Mutations in an antibody Fv against a MaoC-like protein

The target was a MaoC-like domain-containing protein from a Marinimicrobia bacterium.

Target sequence: MDVKKSTYSVDDLTKKVGESLGISDWLEVTQDNINQFAAVTFDDYWIHTDPERVAKEGVFDTTIAHGFWTLSLLTYFNNQMGIWPSDTVSGLNYGLNKVRWMSPIPIGSRIRNHVVLKDIRKRGNSRFIATYLCTIEVEGTEKPAMVAEWLGMILTEPV

Starting Fv, numbered sequentially along each chain: VH: EVQLVQSGAEVKKPGESLKISCQAFGYTFDEYDIEWIRQMPGQGLEWIGLIDPDMGLINYNENFKGQATLSADKSSSTAYLQWSSLKASDTAMYFCARGGTEYYGEPGMDYWGQGTMVTVSS VL: DVVMTQTPLSLPVTPGEPASISCTSGQSLVRVHGNNYLHWYLQKPGQSPKLLIYKASNRASGVPDRFSGSGSGTDFTLKISRVEAEDVGVYFCSQDAYSPSTFGQGTKLEIK

Computed backbone of the complex, before any changes:
Amino acid sequence: MDVKKSTYSVDDLTKKVGESLGISDWLEVTQDNINQFAAVTFDDYWIHTDPERVAKEGVFDTTIAHGFWTLSLLTYFNNQMGIWPSDTVSGLNYGLNKVRWMSPIPIGSRIRNHVVLKDIRKRGNSRFIATYLCTIEVEGTEKPAMVAEWLGMILTEPV
Amino acid sequence: EVQLVQSGAEVKKPGESLKISCQAFGYTFDEYDIEWIRQMPGQGLEWIGLIDPDMGLINYNENFKGQATLSADKSSSTAYLQWSSLKASDTAMYFCARGGTEYYGEPGMDYWGQGTMVTVSS
Amino acid sequence: DVVMTQTPLSLPVTPGEPASISCTSGQSLVRVHGNNYLHWYLQKPGQSPKLLIYKASNRASGVPDRFSGSGSGTDFTLKISRVEAEDVGVYFCSQDAYSPSTFGQGTKLEIK
């Protein structure tokens, strides 16, 4: 999958600090997705994987997505949204400042990512660090499921 | 206190290789770049390249690509400049410097090593 | 590569008098946030260079307030309001807005 790029250079992206960089398409959260994540991460706790038990004994009405699965989707959402500057040669997942999981994501929900550019800093001659404020919306709810400050490293020339 | 300490002066013959060390003290090594600069006798400053010890990323001045090799050892907070197949025209003072990243500091080279004189003669 | 041109290359000064050094770049050094990625260094005789001014106008830690930098884009100036004997050395402007970093030729400041 090719990474969508902005029409703005890294220098021009400075003008977007504090502004929305866009909203992703919706993604449906399925039990199959969650079961696969549970298997590959060895986190098969029943609140994610056992709908019958959740219905009988759980605090939630349905199974819910893993918080870390939701976090892992940021690259998927952001690569489609054109958040990388036009002059990006490579974008690297650099880190996170903070993450908060605010509400559960029930199976069957649709989620999408909202991105605000919080800052962009020069890290060297051809490298920059952008701080993206990412907010995962659950369709039909006001409270976000997750808020994360994601750090992307932007390389503007080959290494 | 921030300090960069370089290995000592070297006398080399043409065709020999060089390895200069630059040991960092007094700051978090991963938060800053190490930049390398040479100064030929009586001449100005020439940027060789930089290394980001955090990511292992390296930028070379194209004029020295293929001759210079930069590396860093995080466990010892030490950066290295290697130079293959020295020529008499490589006789110079070689400096390392700490490069600010704006994420953890300000841009510019705020602390420099003492320099390593390299003399290449037959 | 961004060419950095300094004038003058030799600057004899009477102690107590002002000094001014010009640096021009082959392209604008303005990058993110409108910052000018132009820095000034002083190399005193027998020493390593030391940072004086970063981002055109900011004094580095420990630098006396008689040193000031100004300018934007492609034209920059370093000023010394009253030259002292300890200010003798070679002054370099430098850019790290673009790779490779480049330096001006140097301005040798001497006491008359």

All structures were modeled, so every binding effect below is a prediction rather than a measurement.

The first variant combined heavy I58P, N59D and Y103F with light R31G. Heavy I58 had grazed target V159, heavy N59 had hydrogen-bonded to target S126, and heavy Y103 had hydrogen-bonded to target N97 and rested against I129. Light R31 had formed a salt bridge with target D11. The result was a large predicted loss against the starting design, with no reliable bound pose. Removing several polar interactions at once may have been responsible, but no single mutation could be blamed.

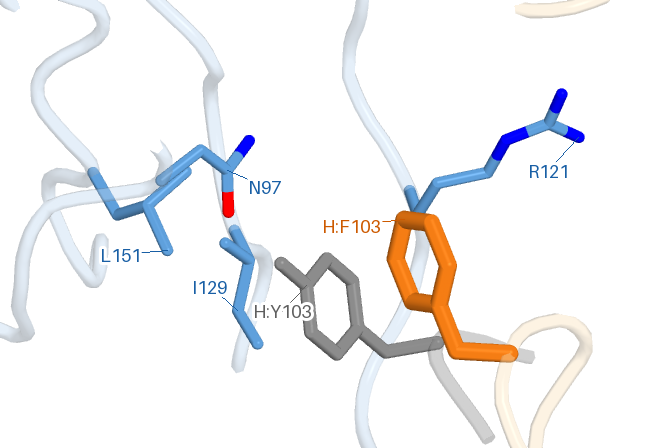
Heavy Y103F is overlaid on the earlier pose near target N97, R121 and I129, with the old side chain gray, the new one orange and target residues blue. Each close-up shows one of several predicted models, with close polar atoms joined by dashes; the text follows the consensus of the predictions, so the two can differ.

Heavy L57I changed a CDR-H2 leucine that only brushed target L92, R127, M153 and L155. It was predicted to strengthen binding and became the running best. The isoleucine packed against target R127 and L155, while light D96 gained a salt bridge to target K122. Branching nearer the backbone probably fitted this surface more closely.

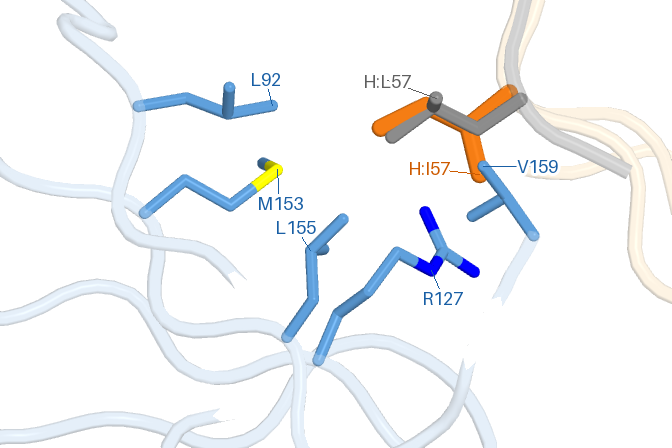
Heavy L57I is shown with target L92, R127, M153 and L155.

Heavy Y32H and T101E came with light Y98I and S99F. Heavy T101 had leaned on target R123, which heavy Y32 touched lightly. In CDR-L3, light Y98 had made a backbone hydrogen bond to target N125, and light S99 had packed against the same residue. Binding was predicted to weaken greatly, and the complex could not be modeled with confidence. The phenylalanine may have crowded the target loop, although its effect was not isolated.

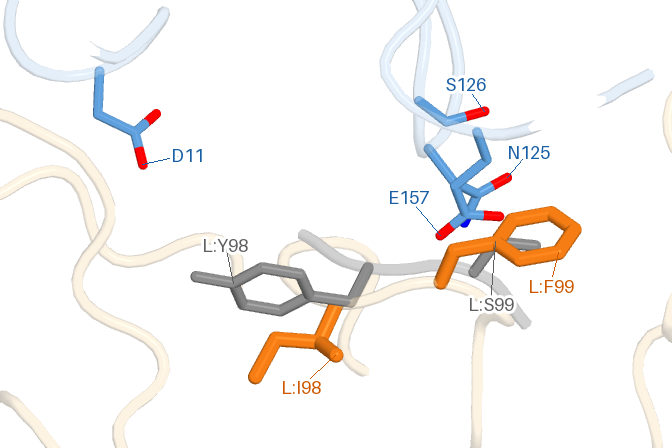
Light S99F and Y98I are overlaid on the earlier pose near target N125, S126 and E157.

The next variant carried heavy E31A, Y32T and Y104P with light R31G. All three heavy residues had skirted target R123, and heavy Y104 also Y94, while light R31 had paired with target D11. A large predicted loss followed, without a dependable pose. Light R31G was shared with the first variant, making the missing salt bridge a suspect, but both times it came with other mutations.

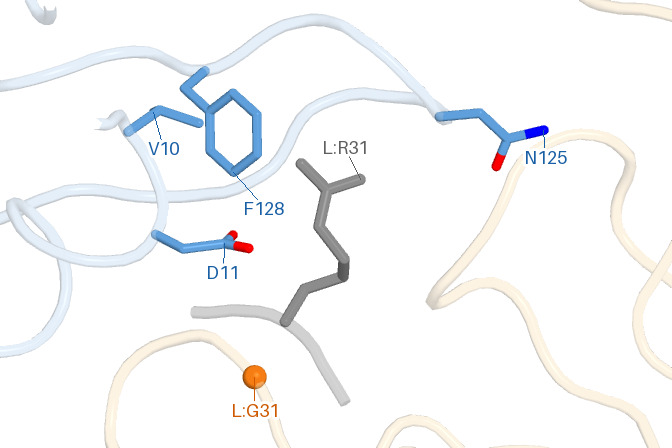
Light R31G is shown with target V10, D11 and F128.

Heavy I57F was combined with light V32S, A97D and S99N. Heavy I57 had contacted target R127 and L155, light V32 target F128, and light S99 target N125. Light A97 had just reached target K122 and N125. This set was predicted to weaken binding sharply, and its placement was uncertain. A bulky ring at one hydrophobic contact and a small polar group at another could each have spoiled the fit.

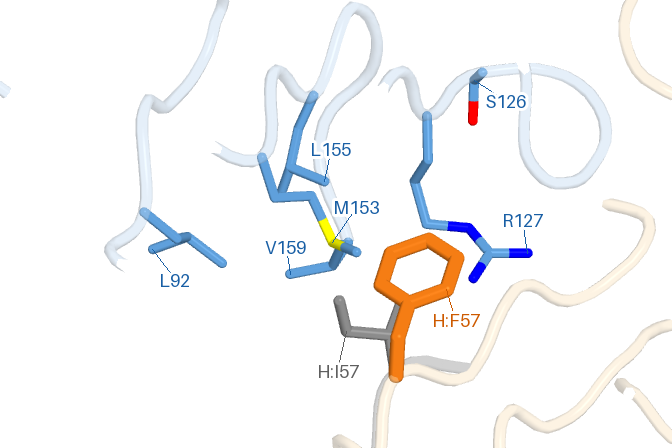
Heavy I57F is overlaid on the earlier pose near target L92, R127 and L155.

Heavy D54E lengthened a CDR-H2 acid that hydrogen-bonded to target Y94. Predicted binding was about the same, and the mutation was not kept. The glutamate retained the bond, packed against target Y94 and reached R123 for a salt bridge. Elsewhere, packing shifted and light D96 lost its salt bridge to target K122, which may have offset the additions.

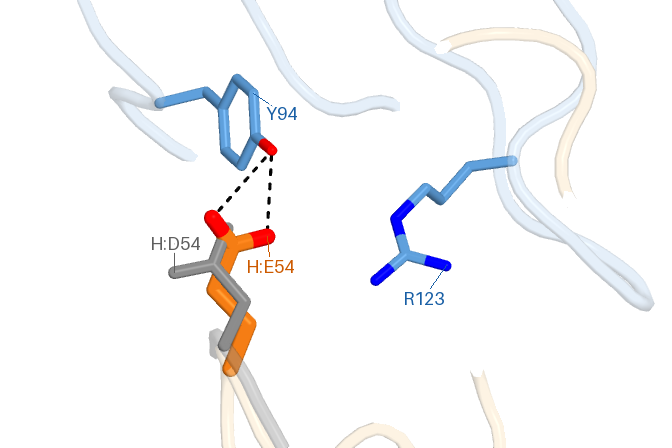
Heavy D54E is shown with target Y94 and R123.

Heavy E102D was paired with light S99W. Heavy E102, in CDR-H3, had lain against target R121 and K122 and hydrogen-bonded to the latter's backbone. Light S99 had sat against target N125. The pair gave a large predicted loss and no trustworthy pose. As with the earlier phenylalanine, a large ring at light position 99 may not have fitted, though this variant could not separate the two mutations.

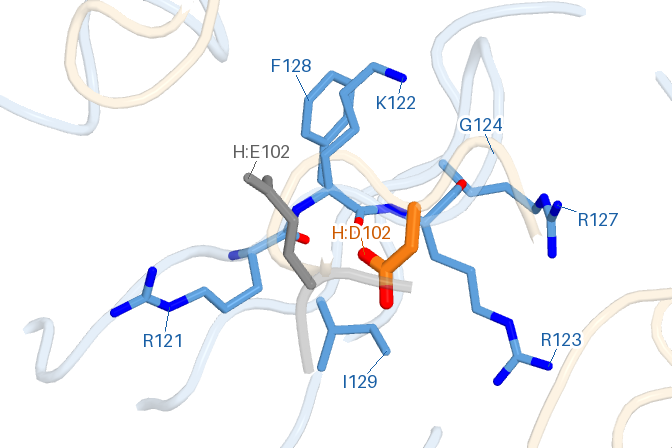
Heavy E102D is overlaid on the earlier pose near target R121, K122 and R123.

Heavy Y104N and E106K both altered CDR-H3. The tyrosine had made glancing contact with target Y94 and R123, and the glutamate had no persistent partner on the target. Together they were predicted to weaken binding. Neither new residue engaged the target steadily, and heavy Y103 lost its hydrogen bond to target N97. Replacing an acid with lysine may have been unfavorable near such a basic site.

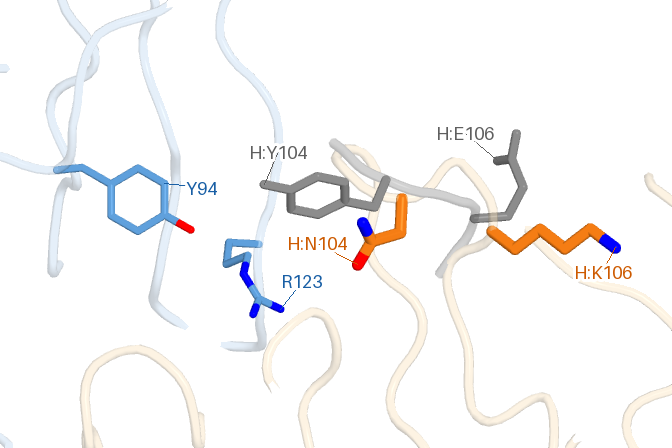
Heavy Y104N and E106K are shown with target Y94 and R123.

Heavy D54E and E102D returned alongside heavy T101D and P107G. Heavy D54 had bonded to target Y94, heavy T101 had touched target R123, and heavy E102 had engaged target R121 and K122. The proline had no lasting target contact. The outcome was a predicted gain, and all four joined heavy L57I in the running best. Heavy E54 and D101 both formed salt bridges to target R123, as heavy D30 and D33 let go of it. Heavy D102 kept the backbone-to-backbone bond with target K122, and heavy G100 gained one with target G124. Better charge pairing probably contributed, though no mutation could be credited alone. The tolerance of heavy E102D here pointed to light S99W as the likelier cause of that pair's loss.

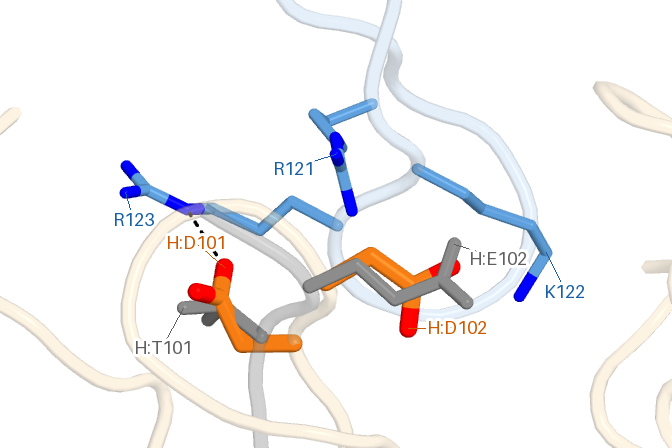
Heavy E102D and T101D are shown with target R121, K122 and R123.

Heavy G100Q and light A97N enlarged two small residues. The glycine had shared a backbone hydrogen bond with target G124, and the alanine had grazed target K122 and N125. Predicted binding fell far below the running best, with no well-defined pose. There was probably little room for side chains this close to the target's turn.

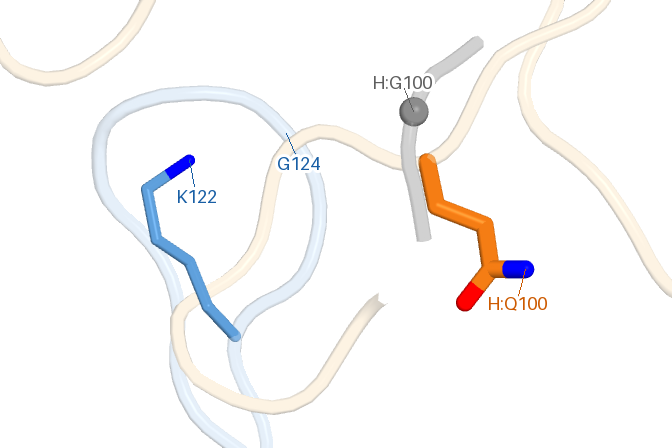
Heavy G100Q is overlaid on the earlier pose near target K122 and G124.

Light V32I extended a CDR-L1 valine nestled among target V10, T14, I120 and F128. It made little difference to predicted binding, so valine stayed. The isoleucine kept target I120 and F128 but exchanged V10 and T14 for R121 and K122, apparently an even trade.

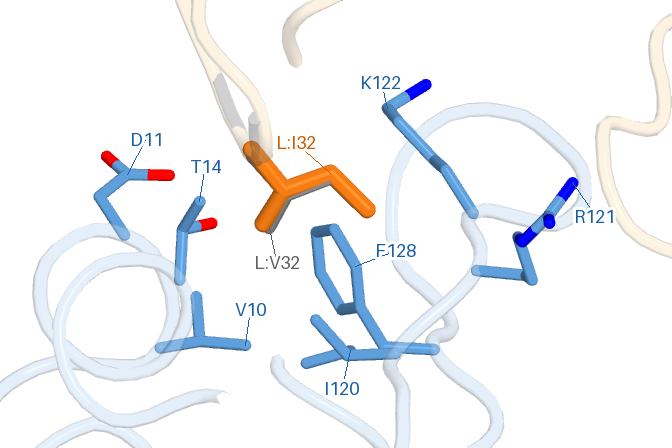
Light V32I is shown with target V10, T14, I120, R121, K122 and F128.

Heavy Y103E replaced a tyrosine that hydrogen-bonded to target N97 and lay against R121 and I129. Predicted binding was essentially unchanged, and tyrosine was retained. The glutamate and heavy D101 both formed salt bridges to target R121, while light D96 lost its bridge to target K122. The added charge pairing seemed only to compensate for the contacts given up.

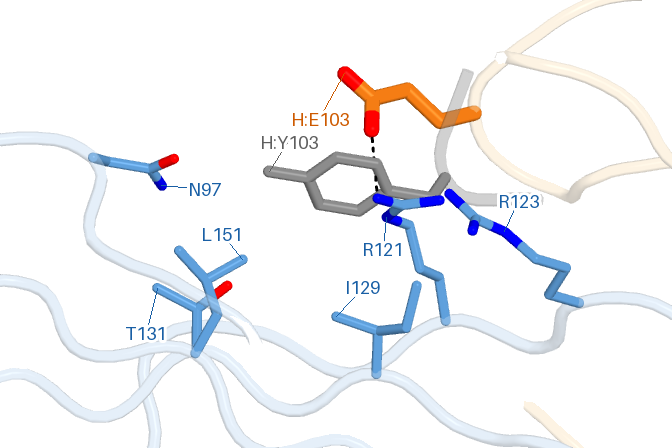
Heavy Y103E is shown with target N97, R121 and I129.

Light R31Y exchanged the CDR-L1 arginine that formed a salt bridge with target D11. This brought a predicted loss. The tyrosine hydrogen-bonded to target D11 and packed against it, K122 and F128, while the bridge from light D96 to target K122 disappeared. Broader packing apparently could not replace a positive charge beside the target's aspartate.

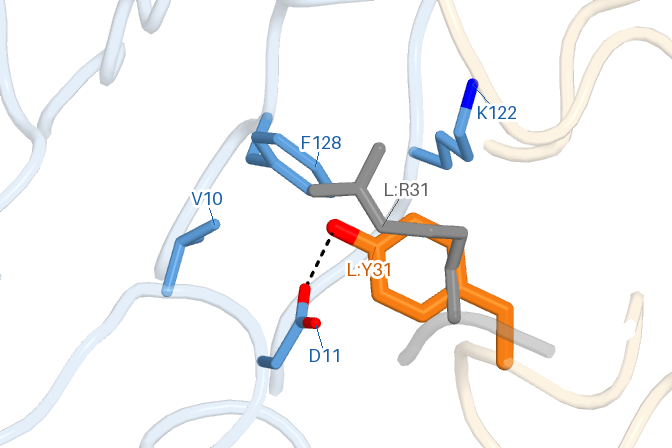
Light R31Y is shown with target D11, K122 and F128.

Heavy D33S changed the CDR-H1 aspartate that paired with target R127. It was predicted to weaken binding. Serine still hydrogen-bonded to the arginine, but heavy I57 slipped off target L155 and light S99 off target N125. A neutral hydrogen bond was probably a poor substitute for the salt bridge.

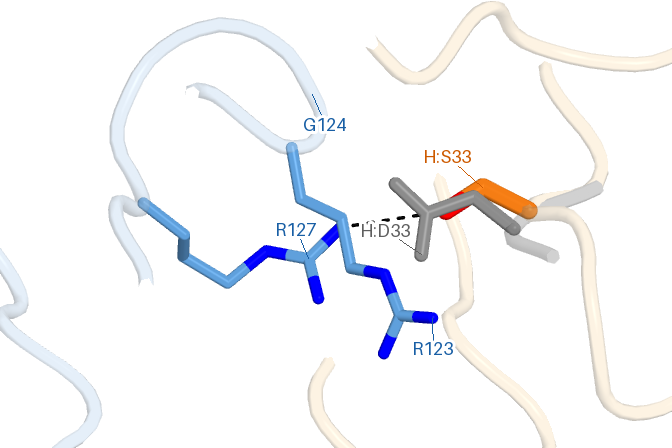
Heavy D33S is shown with target R123, G124 and R127.

Another variant combined heavy D33W, G100L, D101E and D102Q. Heavy D33 and D101 had formed salt bridges to target R127 and R123, respectively, and heavy G100 and D102 had made backbone bonds to target G124 and K122. The predicted loss was large, and no convincing pose emerged. Added bulk and reduced negative charge were both plausible causes.

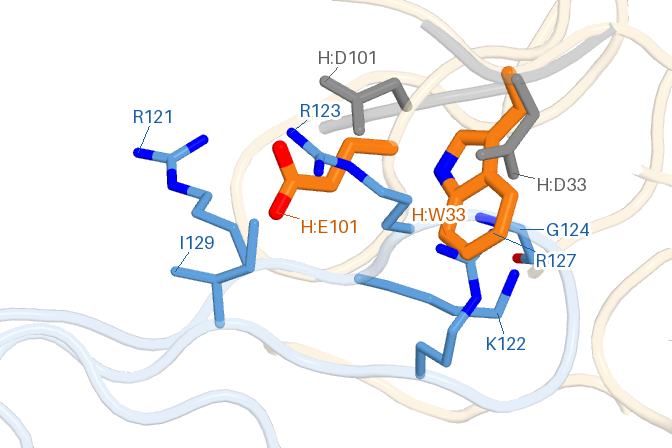
Heavy D33W and D101E are overlaid on the earlier pose near target R121, R123 and R127.

Heavy P53I and Y104S changed a CDR-H2 proline with no stable target contact and a CDR-H3 tyrosine that brushed target Y94 and R123. They were predicted to strengthen binding, and both entered the running best. Neither new residue held a target contact, so the benefit was probably indirect. Heavy D52 now packed against target R127, heavy D101 gained a salt bridge to target R121, and heavy D102 added a bond to the target K122 backbone, although heavy Y103 left target I129. The loops may have settled in a way that placed their acids better.

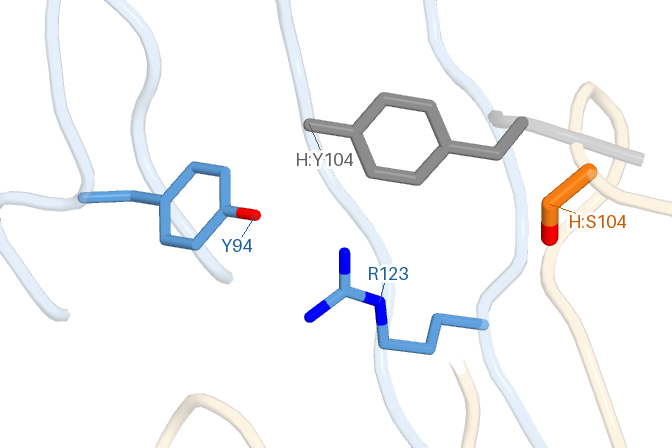
Heavy Y104S is shown with target Y94 and R123.

Heavy D33N put an amide in place of the carboxylate paired with target R127. Binding was predicted to weaken greatly. The asparagine only grazed target R123, G124 and R127. Heavy N59 picked up a hydrogen bond to that last arginine, but packing was lost at target D119, L155 and E157. Since asparagine is close to aspartate in size, this and the serine variant suggested that the position depended on charge.

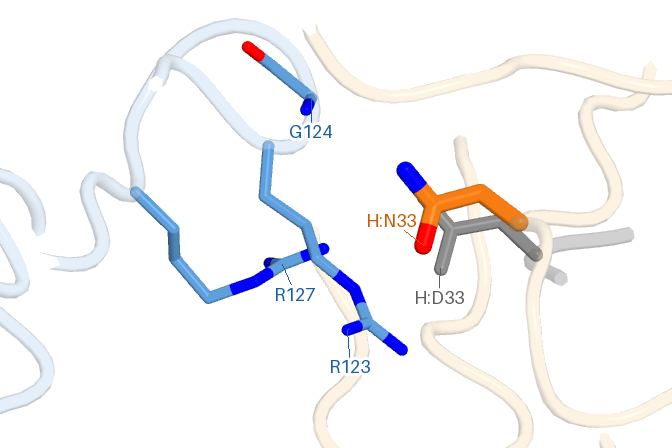
Heavy D33N is shown with target R123, G124 and R127.

The best design overall carried heavy P53I, D54E, L57I, T101D, E102D, Y104S and P107G, with the light chain unchanged. It showed a large predicted gain over the start and a confidently modeled interface.

Final Fv: VH: EVQLVQSGAEVKKPGESLKISCQAFGYTFDEYDIEWIRQMPGQGLEWIGLIDIEMGIINYNENFKGQATLSADKSSSTAYLQWSSLKASDTAMYFCARGGDDYSGEGGMDYWGQGTMVTVSS VL: DVVMTQTPLSLPVTPGEPASISCTSGQSLVRVHGNNYLHWYLQKPGQSPKLLIYKASNRASGVPDRFSGSGSGTDFTLKISRVEAEDVGVYFCSQDAYSPSTFGQGTKLEIK

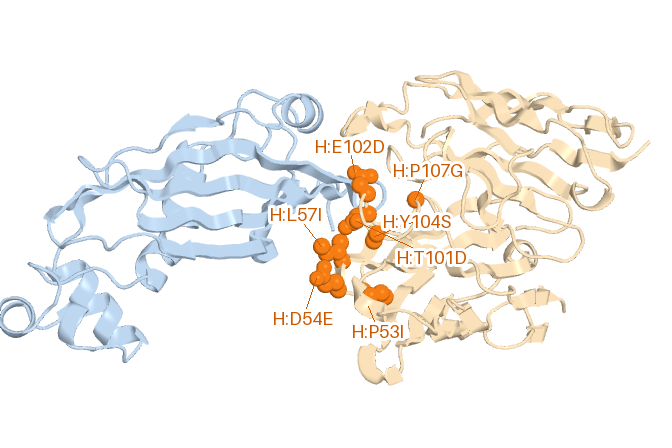
The final complex is shown with the target pale blue, the binder pale orange and side chains that differ from the start as orange spheres.

Overall, the predictions favored an acidic surface around the target's basic stretch from R121 to R127. Heavy D33 and D52 paired with target R127, heavy D52, E54 and D101 surrounded target R123, and heavy D101 also reached target R121. Heavy D102 and light D96 held target K122. Single mutations made the clearest case for an acid at heavy position 33 and for a positive charge at light position 31, facing target D11. An extra salt bridge did not guarantee a predicted gain, as heavy D54E alone and heavy Y103E showed.

Around these charges, the predictions favored isoleucine at heavy position 57, against target R127 and L155, and accepted valine or isoleucine at light position 32, against target I120 and F128. They argued against neutralizing heavy D33 or light R31. Less certainly, because those mutations came in groups, they also favored keeping heavy G100 and light A97 and S99 small beside target G124 and N125, and avoiding added positive charge in CDR-H3.